Antibody changes against a MoaD/ThiS family protein

The target is a MoaD/ThiS family protein from Actinomycetota: MAAQMKTGEGLVRVEFFGPFREFGHRVDLTVPSEVSFEELVSLLEERVGPGFADRAARRNTTFILDSRIVPPQALGEVRVCPGDRAAFALLVGGG

The starting antibody Fv, with each chain numbered sequentially, is: VH: QVQLVQSGGGLVKPGGSLRLSCAASGFTFKIYIMSWIRQAPGKGLEWVSDISGTRGTAEYADFVKGRLTISRDNVKNSMYLHMNSLRVEDTAVYYCARVRGTFNVWGQGTLVTVSA VL: EIVMTQSPGTLSLSPGETATLSCRASQMVNSYYLAWYQQRRGQAPRLLIYGASSRYTDTPDRFRGSGSGTDFILTISRLEPEDFAVYYCQYDSDTTNTFGQGTKLEIK

Structure prediction before any mutation:
């Protein structure tokens, strides 16, 4: 599979941990340009199957972007860009 | 932009039924958990129910079991609270809210009065 | 299961003063799920603070959340007239959704 993409498009690598492993270990997702968190989740559901969005919406979901945890309330300001690495995991530990 | 507009409610006798509605706009409704929260007159906030986005899995507070039912219609971007066998203690303002970690968007509230 | 207890029940202060509102959890909690809401008379609640200490969009910087474990504090500096309202803390995890009973901040 070639990594090359059309002008403006790029890959986001998304890794899955904990209960998200039911959707696989990782996926390389072609994105047209910057996408919001909502757009990312919609694209992932289309790619990995039904139930992903419901699992991602759970309160104990941790979203990691470029090695940084994004608090759930800050997700509305997220921009995921071509070349980024993201992950979905279970929140563990204290605050 | 992001908005929850509620409708329904009113005065009903004990044992009666109502359906509350919450219409969403400005966001991708189907990917969010939605919630109902209520507030009796002069009292604090009390969680009632959640419903998951695409599968419609519902959770309820213990006091609710069997009487109130949450549902959603992702085509109409709307959530509902079906209320049956109402009691005087169900008198409250009912709020719908969007869940993103916490309740970050709220509807305007709908009053339900249960009175003989 | 988890009970959130707020104190005081009512706090009477004047504009310009500093309010300190307490929220205690009945057991250790993950501060990521700890939120504070403001409810003005006749209005829906609105989110002020998430993750115990992070201000939500448009929350003025005079609102400061702090604490961890079982003890959480909302501090409101330089009180404005619009700050006289009821404040709720909430613990909202995947398994627990509970509000404190509220603190009414009223004008002296």
């Amino acid at each position: 599979m070639a990594a090359q993409m059309k002008t403006g498009e790029g890959l986001v690598r998304v890794e899955f941990f904990g209960p998200f492993r039911e959707f696989g270990h990782r996926v390389d997702l072609t994105v047209p340009s910057e996408v919001s968190f909502e757009e990312l989740v919609s694209l992932l559901e289309e790619r990995v199957g039904p139930g992903f969005a419901d699992r991602a919406a759970r309160r104990n979901t941790t979203f990691i972007l470029d090695s940084r945890i994004v608090p759930p309330q800050a997700l509305g300001e997220v921009r995921v860009c071509p070349g980024d690495r993201a992950a979905f995991a279970l929140l563990v530990g204290g605050g | 932009q992001v908005q929850l507009v509620q409708s329904g409610g009113g005065l009903v006798k004990p044992g009666g039924s109502l359906r509350l509605s919450c219409a969403a706009s400005g966001f991708t409704f189907k990917i969010y958990i939605m919630s109902w929260i209520r507030q009796a007159p002069g009292k604090g906030l009390e969680w009632v129910s959640d419903i998951s986005g695409t599968r419609g899995t519902a959770e309820y507070a213990d006091f609710v079991k069997g009487r109130l039912t949450i549902s959603r219609d992702n085509v109409k971007n709307s959530m509902y609270l079906h209320m049956n066998s109402l009691r005087v203690e169900d008198t409250a303002v009912y709020y719908c809210a969007r869940v993103r970690g916490t309740f970050n968007v709220w509807g305007q509230g709908t009053l339900v009065t249960v009175s003989a | 299961e988890i009970v959130m207890t707020q104190s005081p029940g009512t706090l009477s202060l004047s504009p310009g003063e500093t309010a300190t509102l307490s929220c205690r959890a009945s057991q250790m909690v993950n501060s990521y799920y700890l939120a504070w809401y403001q409810q003005r008379r006749g209005q829906a609640p609105r989110l002020l603070i998430y993750g115990a200490s992070s201000r939500y969009t448009d929350t003025p910087d005079r609102f400061r959340g702090s604490g961890s474990g079982t003890d959480f504090i909302l501090t409101i500096s330089r009180l404005e007239p619009e700050d006289f309202a009821v404040y709720y803390c909430q613990y909202d995890s995947d398994t627990t959704n509970t509000f404190g009973q509220g603190t009414k901040l009223e004008i002296k």

All structures and effects here come from computation rather than experiment.

Design 1 makes heavy-chain p.Gly53Tyr/p.Arg100Phe and light-chain p.Ser31Glu. Gly53 hydrogen-bonds through its backbone to target Asp54, Arg100 forms a salt bridge with target Glu38 and rests on Pro72, and Ser31 has no steady contact. What do these changes do to predicted affinity?

Result: They lower it sharply, and the start remains the current lead. No reliable pose emerges. Crowding near Asp54 or the missing charge could be responsible.

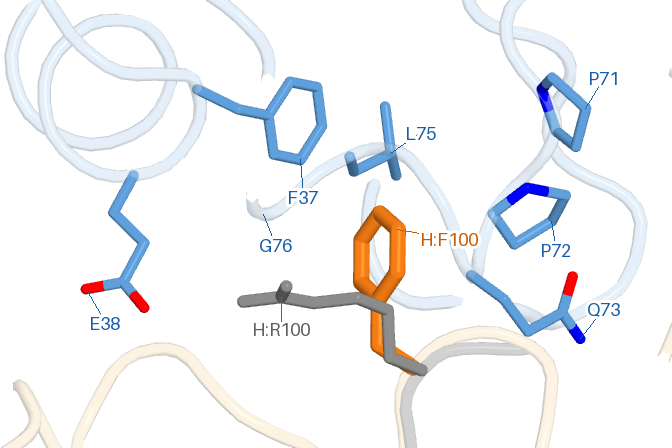
Heavy-chain p.Arg100Phe is overlaid on the starting pose near target Glu38 and Pro72, with the old side chain gray, the new orange and the target blue. Throughout, dashed lines are the polar contacts of just the one model drawn; the description keeps to bonds found in a majority of the models.

Design 2 makes heavy-chain p.Thr102Leu, at a CDR-H3 residue that grazes target Gln73. Gain, loss or no change?

Result: A large predicted loss, with no dependable pose. A larger, purely hydrophobic side chain may suit this polar neighbor poorly.

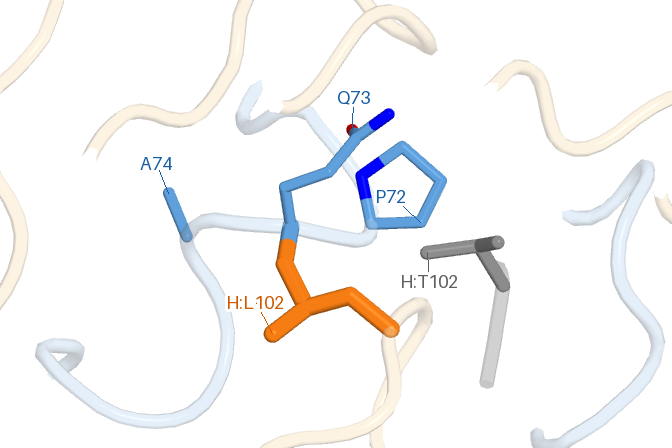
Heavy-chain p.Thr102Leu is shown with target Pro72, Gln73 and Ala74.

Design 3 pairs heavy-chain p.Arg55Ser with light-chain p.Ser93Phe. Arg55 lies against target Asp54 and hydrogen-bonds to it through the backbone, while Ser93 brushes target Arg59. Is binding tightened or loosened?

Result: Much loosened, by the look of the prediction. The placement is uncertain. Serine could keep the backbone bond, so lost arginine packing or the bulky phenylalanine may matter more.

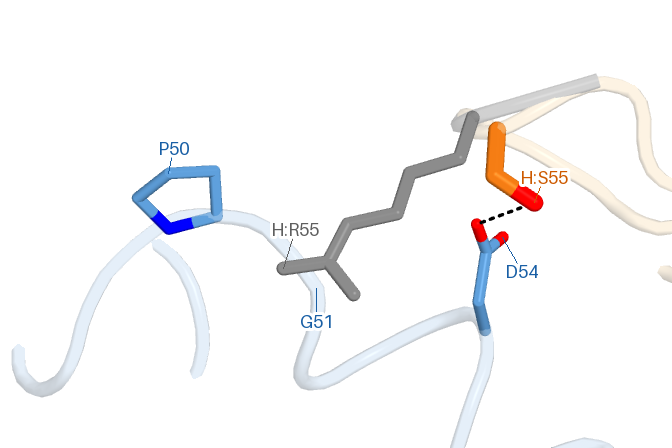
Heavy-chain p.Arg55Ser is shown with target Pro50, Gly51 and Asp54.

Design 4 combines heavy-chain p.Arg55Ile with light-chain p.Asp92Glu/p.Asp94Asn. Arg55 meets target Asp54, while Asp92 and Asp94 in CDR-L3 form salt bridges with target Arg59 and Arg58, respectively. What happens to predicted affinity?

Result: It falls steeply, and no trustworthy pose is found. Removing two charges and extending a third plausibly upsets the charge pairing.

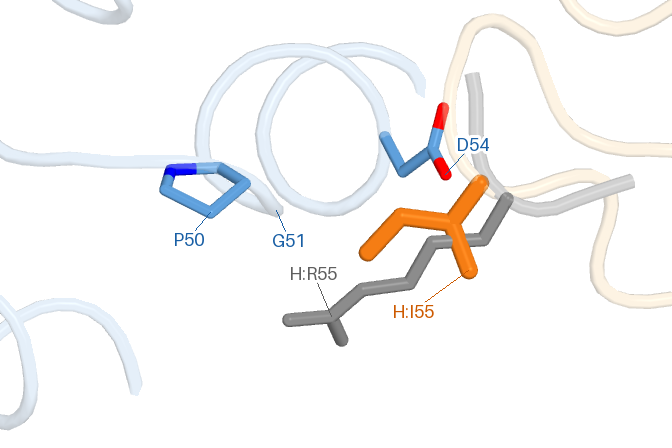
Heavy-chain p.Arg55Ile is shown with target Pro50, Gly51 and Asp54.

Design 5 makes heavy-chain p.Thr28Phe and light-chain p.Tyr33Glu. Thr28 in CDR-H1 hydrogen-bonds to target Glu38 through both backbone and side chain, and Tyr33 in CDR-L1 lies against target Arg59 and Leu91. Gain, loss or no change?

Result: A large predicted gain, making this the current lead. Phe28 keeps the backbone bond and covers target Glu38 and Glu39, while light-chain Glu33 touches only Leu91. Broader packing on the helix may explain the gain, though neither change is tested alone.

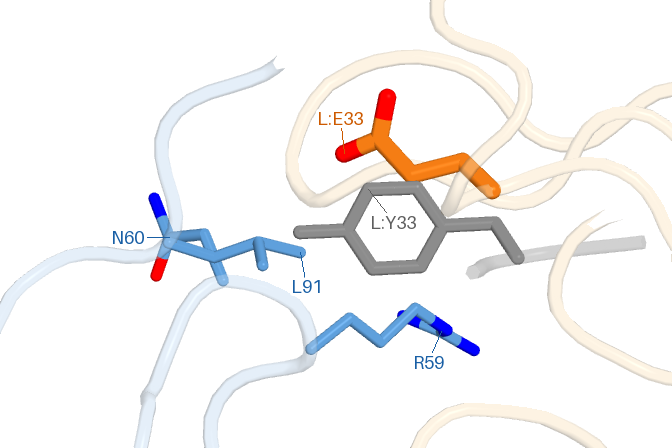
Light-chain p.Tyr33Glu is shown with target Arg59, Asn60 and Leu91.

Design 6 makes heavy-chain p.Arg100Gln. In the current lead, Arg100 rests on target Pro72 and Leu75, without its earlier salt bridge. Is binding tightened or loosened?

Result: Tightened, the prediction suggests, and this becomes the current lead. Gln100 only skims target Pro72, Gln73, Leu75 and Gly76, while heavy-chain Thr102 settles against Gln73. Removing an unpaired charge from a largely nonpolar patch probably helps.

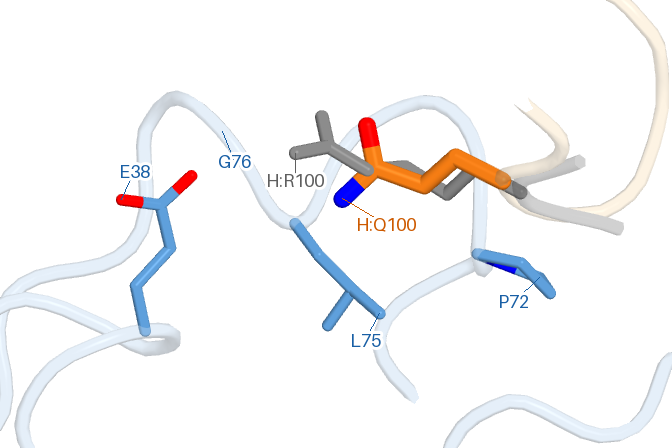
Heavy-chain p.Arg100Gln is shown with target Glu38, Pro72, Leu75 and Gly76.

Design 7 makes heavy-chain p.Tyr32Leu/p.Gly101Ser. Tyr32 packs against and hydrogen-bonds to target Glu38, and Gly101 lightly touches target Arg59, Pro72 and Gln73. What does this do to predicted affinity?

Result: It lowers it greatly, leaving no credible pose. Leucine lacks tyrosine's hydroxyl, and serine may crowd the loop.

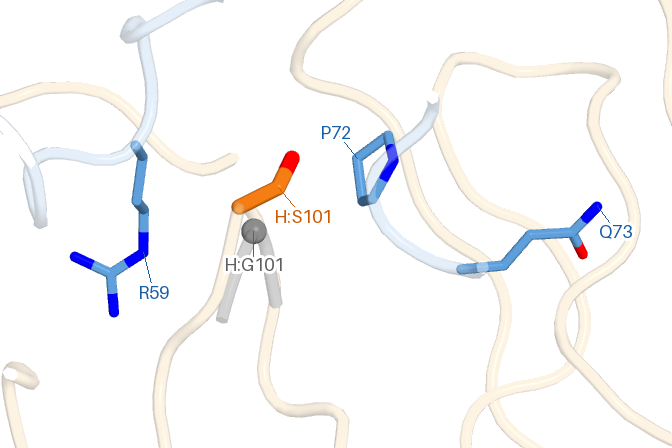
Heavy-chain p.Gly101Ser is shown with target Arg59, Pro72 and Gln73.

Design 8 makes light-chain p.Ser93Arg, where serine just reaches target Arg59. Gain, loss or no change?

Result: A predicted loss. Arg93 finds no lasting contact, so the contacts explain little. Its charge may be unwelcome near the target's arginines.

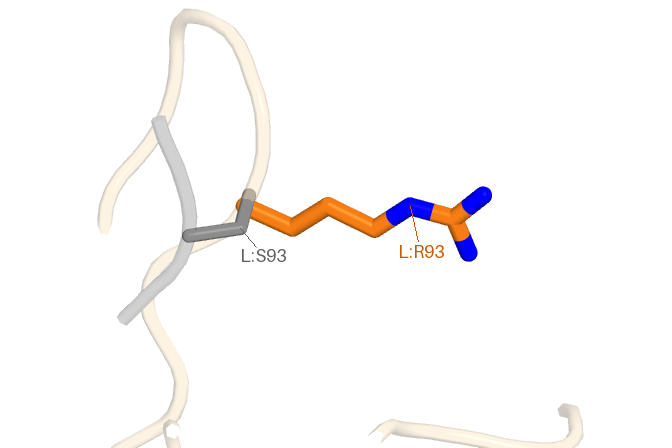
Light-chain p.Ser93Arg is shown with the old binder overlaid on the new pose and no target residue close enough to draw.

Design 9 makes heavy-chain p.Phe27Trp/p.Ile33Leu/p.Val99Glu. Phe27 grazes target Glu38, Ile33 sits against target Ala57 and Arg58, and Val99 against Arg59. Is binding tightened or loosened?

Result: Predicted to be far looser, with the pose unresolved. Glutamate might seem a natural partner for Arg59, but this spot may need compact nonpolar packing. The other changes could also be at fault.

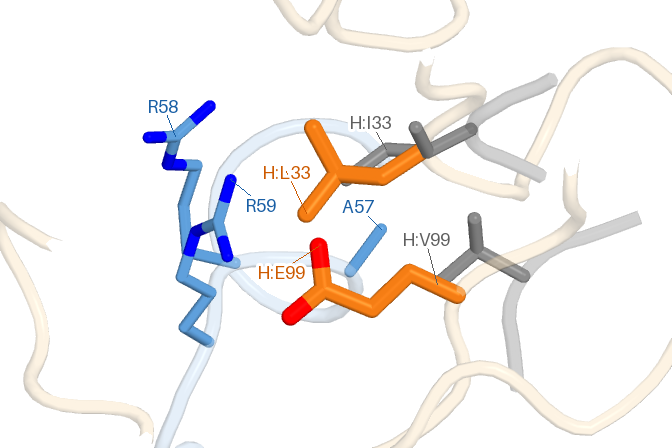
Heavy-chain p.Ile33Leu/p.Val99Glu is shown with target Ala57, Arg58 and Arg59.

Design 10 makes heavy-chain p.Phe28Thr/p.Arg55Glu/p.Gln100Arg. Phe28 covers target Glu38 and Glu39, Arg55 meets Asp54, and Gln100 skims the patch around Pro72. What happens to predicted affinity?

Result: It drops heavily, and no convincing pose appears. Two changes from earlier leads are undone, and Glu55 may repel target Asp54.

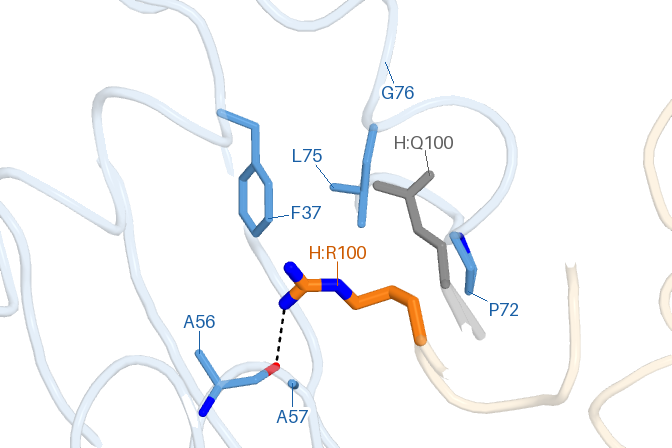
Heavy-chain p.Gln100Arg is shown with target Phe37, Ala57, Pro72 and Leu75.

Design 11 pairs heavy-chain p.Gly101Ala with light-chain p.Asp94Ile. Gly101 brushes target Arg59, Pro72 and Gln73, while Asp94 forms a salt bridge with target Arg58 and touches Asn60. Gain, loss or no change?

Result: A large predicted loss, without a settled pose. Isoleucine cannot pair with Arg58, and position 101 may have no room for a side chain.

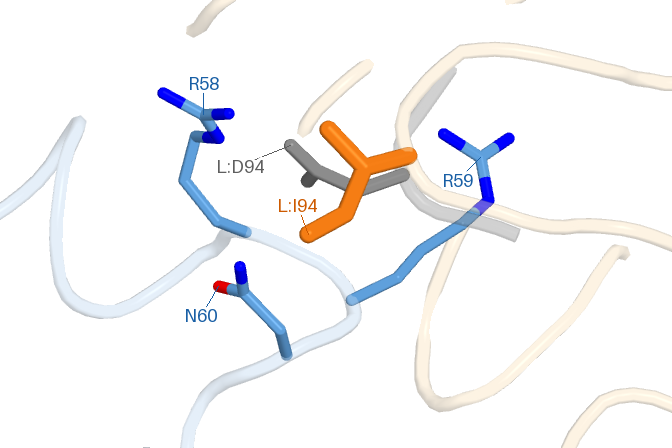
Light-chain p.Asp94Ile is overlaid on the current lead's pose near target Arg58, Arg59 and Asn60.

Design 12 makes only heavy-chain p.Val99His, where valine presses against target Arg59. Is binding tightened or loosened?

Result: Greatly loosened in the model, which yields no reliable pose. Like glutamate earlier, histidine is larger and more polar than valine, and probably fits badly here.

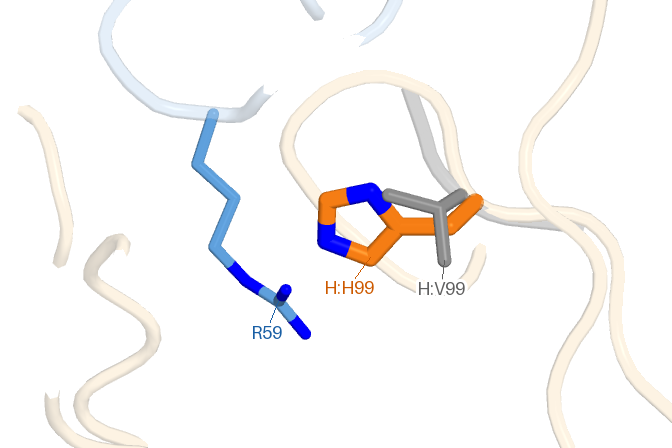
Heavy-chain p.Val99His is shown with target Arg59.

Design 13 makes light-chain p.Asp92Phe/p.Asp94Ser/p.Asn97Ile. The aspartates pair with target Arg59 and Arg58, and Asn97 grazes Arg59. What does this do to predicted affinity?

Result: It lowers it sharply. Phe92, Ile97 and heavy-chain Phe103 all pack against Arg59, but Ser94 hardly reaches the target and both salt bridges disappear. Nonpolar packing apparently cannot replace them.

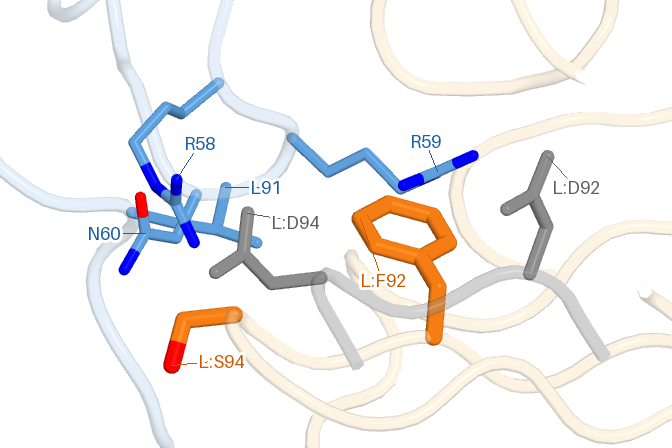
Light-chain p.Asp92Phe/p.Asp94Ser is shown with target Arg58, Arg59, Asn60 and Leu91.

Design 14 makes heavy-chain p.Ile31Val/p.Tyr32Ile. Ile31 lies against target Glu38, Val41 and Ala53, and Tyr32 hydrogen-bonds to Glu38. Gain, loss or no change?

Result: A large predicted loss. Val31 keeps those contacts and adds target Ser42, but Ile32 touches Glu38 without bonding to it. Heavy-chain Phe28 also loses its backbone bond and its contact with Glu39. As in design 7, the missing hydroxyl is a likely cause.

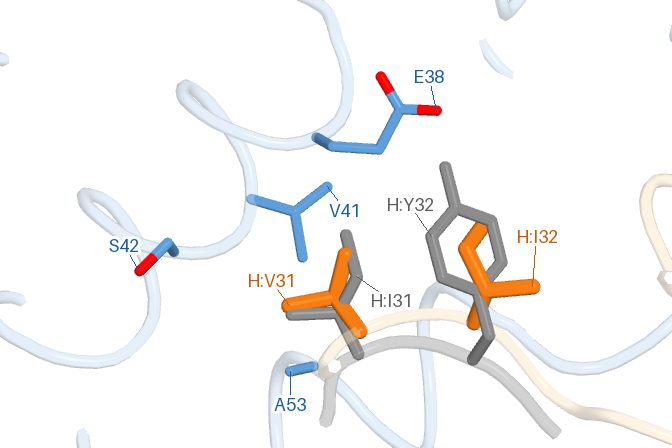
Heavy-chain p.Ile31Val/p.Tyr32Ile is shown with target Glu38, Val41, Ser42 and Ala53.

Design 15 makes only light-chain p.Asp92Gln, at the salt bridge with target Arg59. Is binding tightened or loosened?

Result: Much loosened, by the prediction. Gln92 still touches Arg59 but offers no charge. Heavy-chain Thr54 gains a hydrogen bond to target Glu45, while contacts with target Asn60, Pro71 and Gln73 are lost. Since the glutamate variant also fared poorly, albeit with other changes, both charge and length may matter.

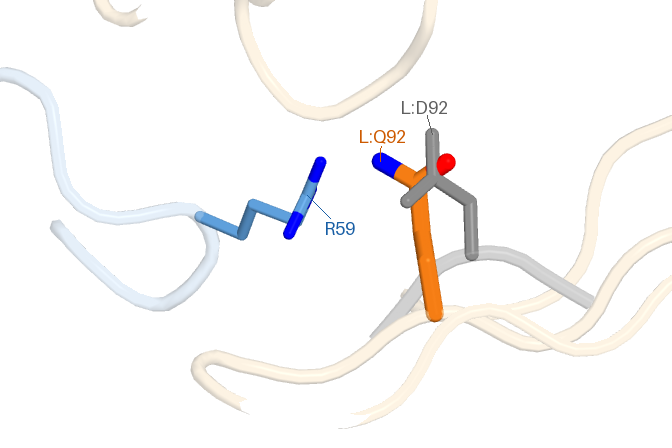
Light-chain p.Asp92Gln is shown with target Arg59.

Design 16 combines heavy-chain p.Phe28Ile/p.Thr102Asn with light-chain p.Glu33Tyr. Phe28 covers target Glu38 and Glu39, Thr102 rests on Gln73, and Glu33 by now has no steady contact. What happens to predicted affinity?

Result: It rises, giving a new lead. Ile28 keeps phenylalanine's contacts, Asn102 adds a hydrogen bond to target Gln73, and the restored Tyr33 again meets Arg59 and Leu91. Light-chain Asp94 also bonds to the Arg59 backbone. The added contacts plausibly help, but their shares cannot be separated.

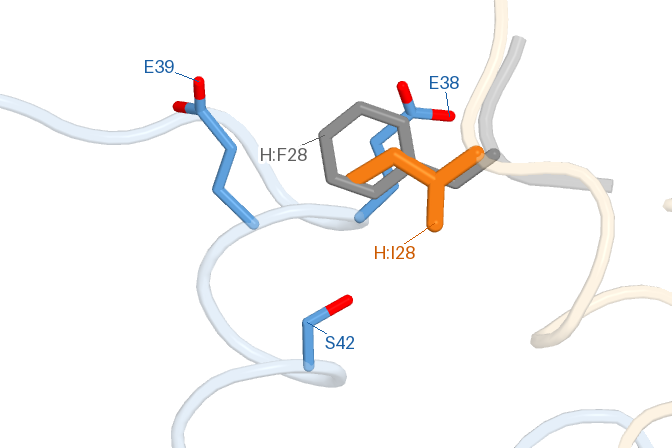
Heavy-chain p.Phe28Ile is shown with target Glu38, Glu39 and Ser42.

Design 16 is the best overall, predicted to bind far better than the start, and carries heavy-chain p.Thr28Ile/p.Arg100Gln/p.Thr102Asn with the original light chain: VH: QVQLVQSGGGLVKPGGSLRLSCAASGFIFKIYIMSWIRQAPGKGLEWVSDISGTRGTAEYADFVKGRLTISRDNVKNSMYLHMNSLRVEDTAVYYCARVQGNFNVWGQGTLVTVSA VL: EIVMTQSPGTLSLSPGETATLSCRASQMVNSYYLAWYQQRRGQAPRLLIYGASSRYTDTPDRFRGSGSGTDFILTISRLEPEDFAVYYCQYDSDTTNTFGQGTKLEIK

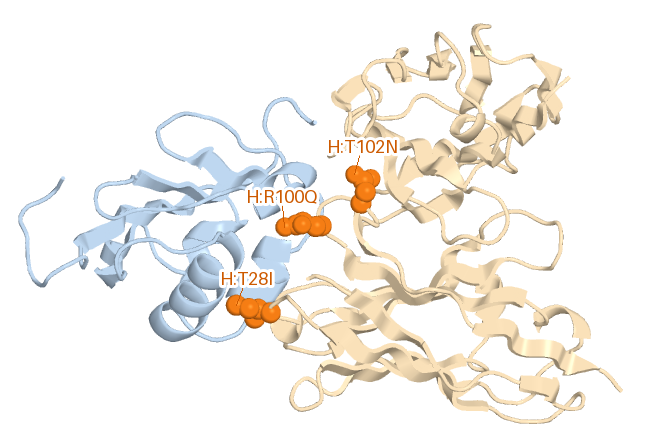
The final complex shows the target in pale blue, the binder in pale orange and side chains differing from the start as orange spheres.

Around target Arg58 and Arg59, the predictions favor light-chain Asp92 and Asp94 alongside heavy-chain Asp50, which also pairs with Arg59. Compact heavy-chain Val99 and aromatic light-chain Tyr33 supply the packing. At target Glu38 and Glu39, they favor a hydrophobic heavy-chain residue 28 and the hydroxyl of Tyr32. Target Asp54 is held by hydrogen bonds from heavy-chain residues 52 to 55, and near target Pro72 and Gln73 the preferred heavy-chain residues are the neutral, polar Gln100 and Asn102.

The predictions argue against neutralizing light-chain Asp92, or introducing light-chain Arg93, heavy-chain His99 or heavy-chain Leu102. Heavy-chain Gly53, Arg55 and Gly101 also seem best kept, although each is altered only alongside other changes.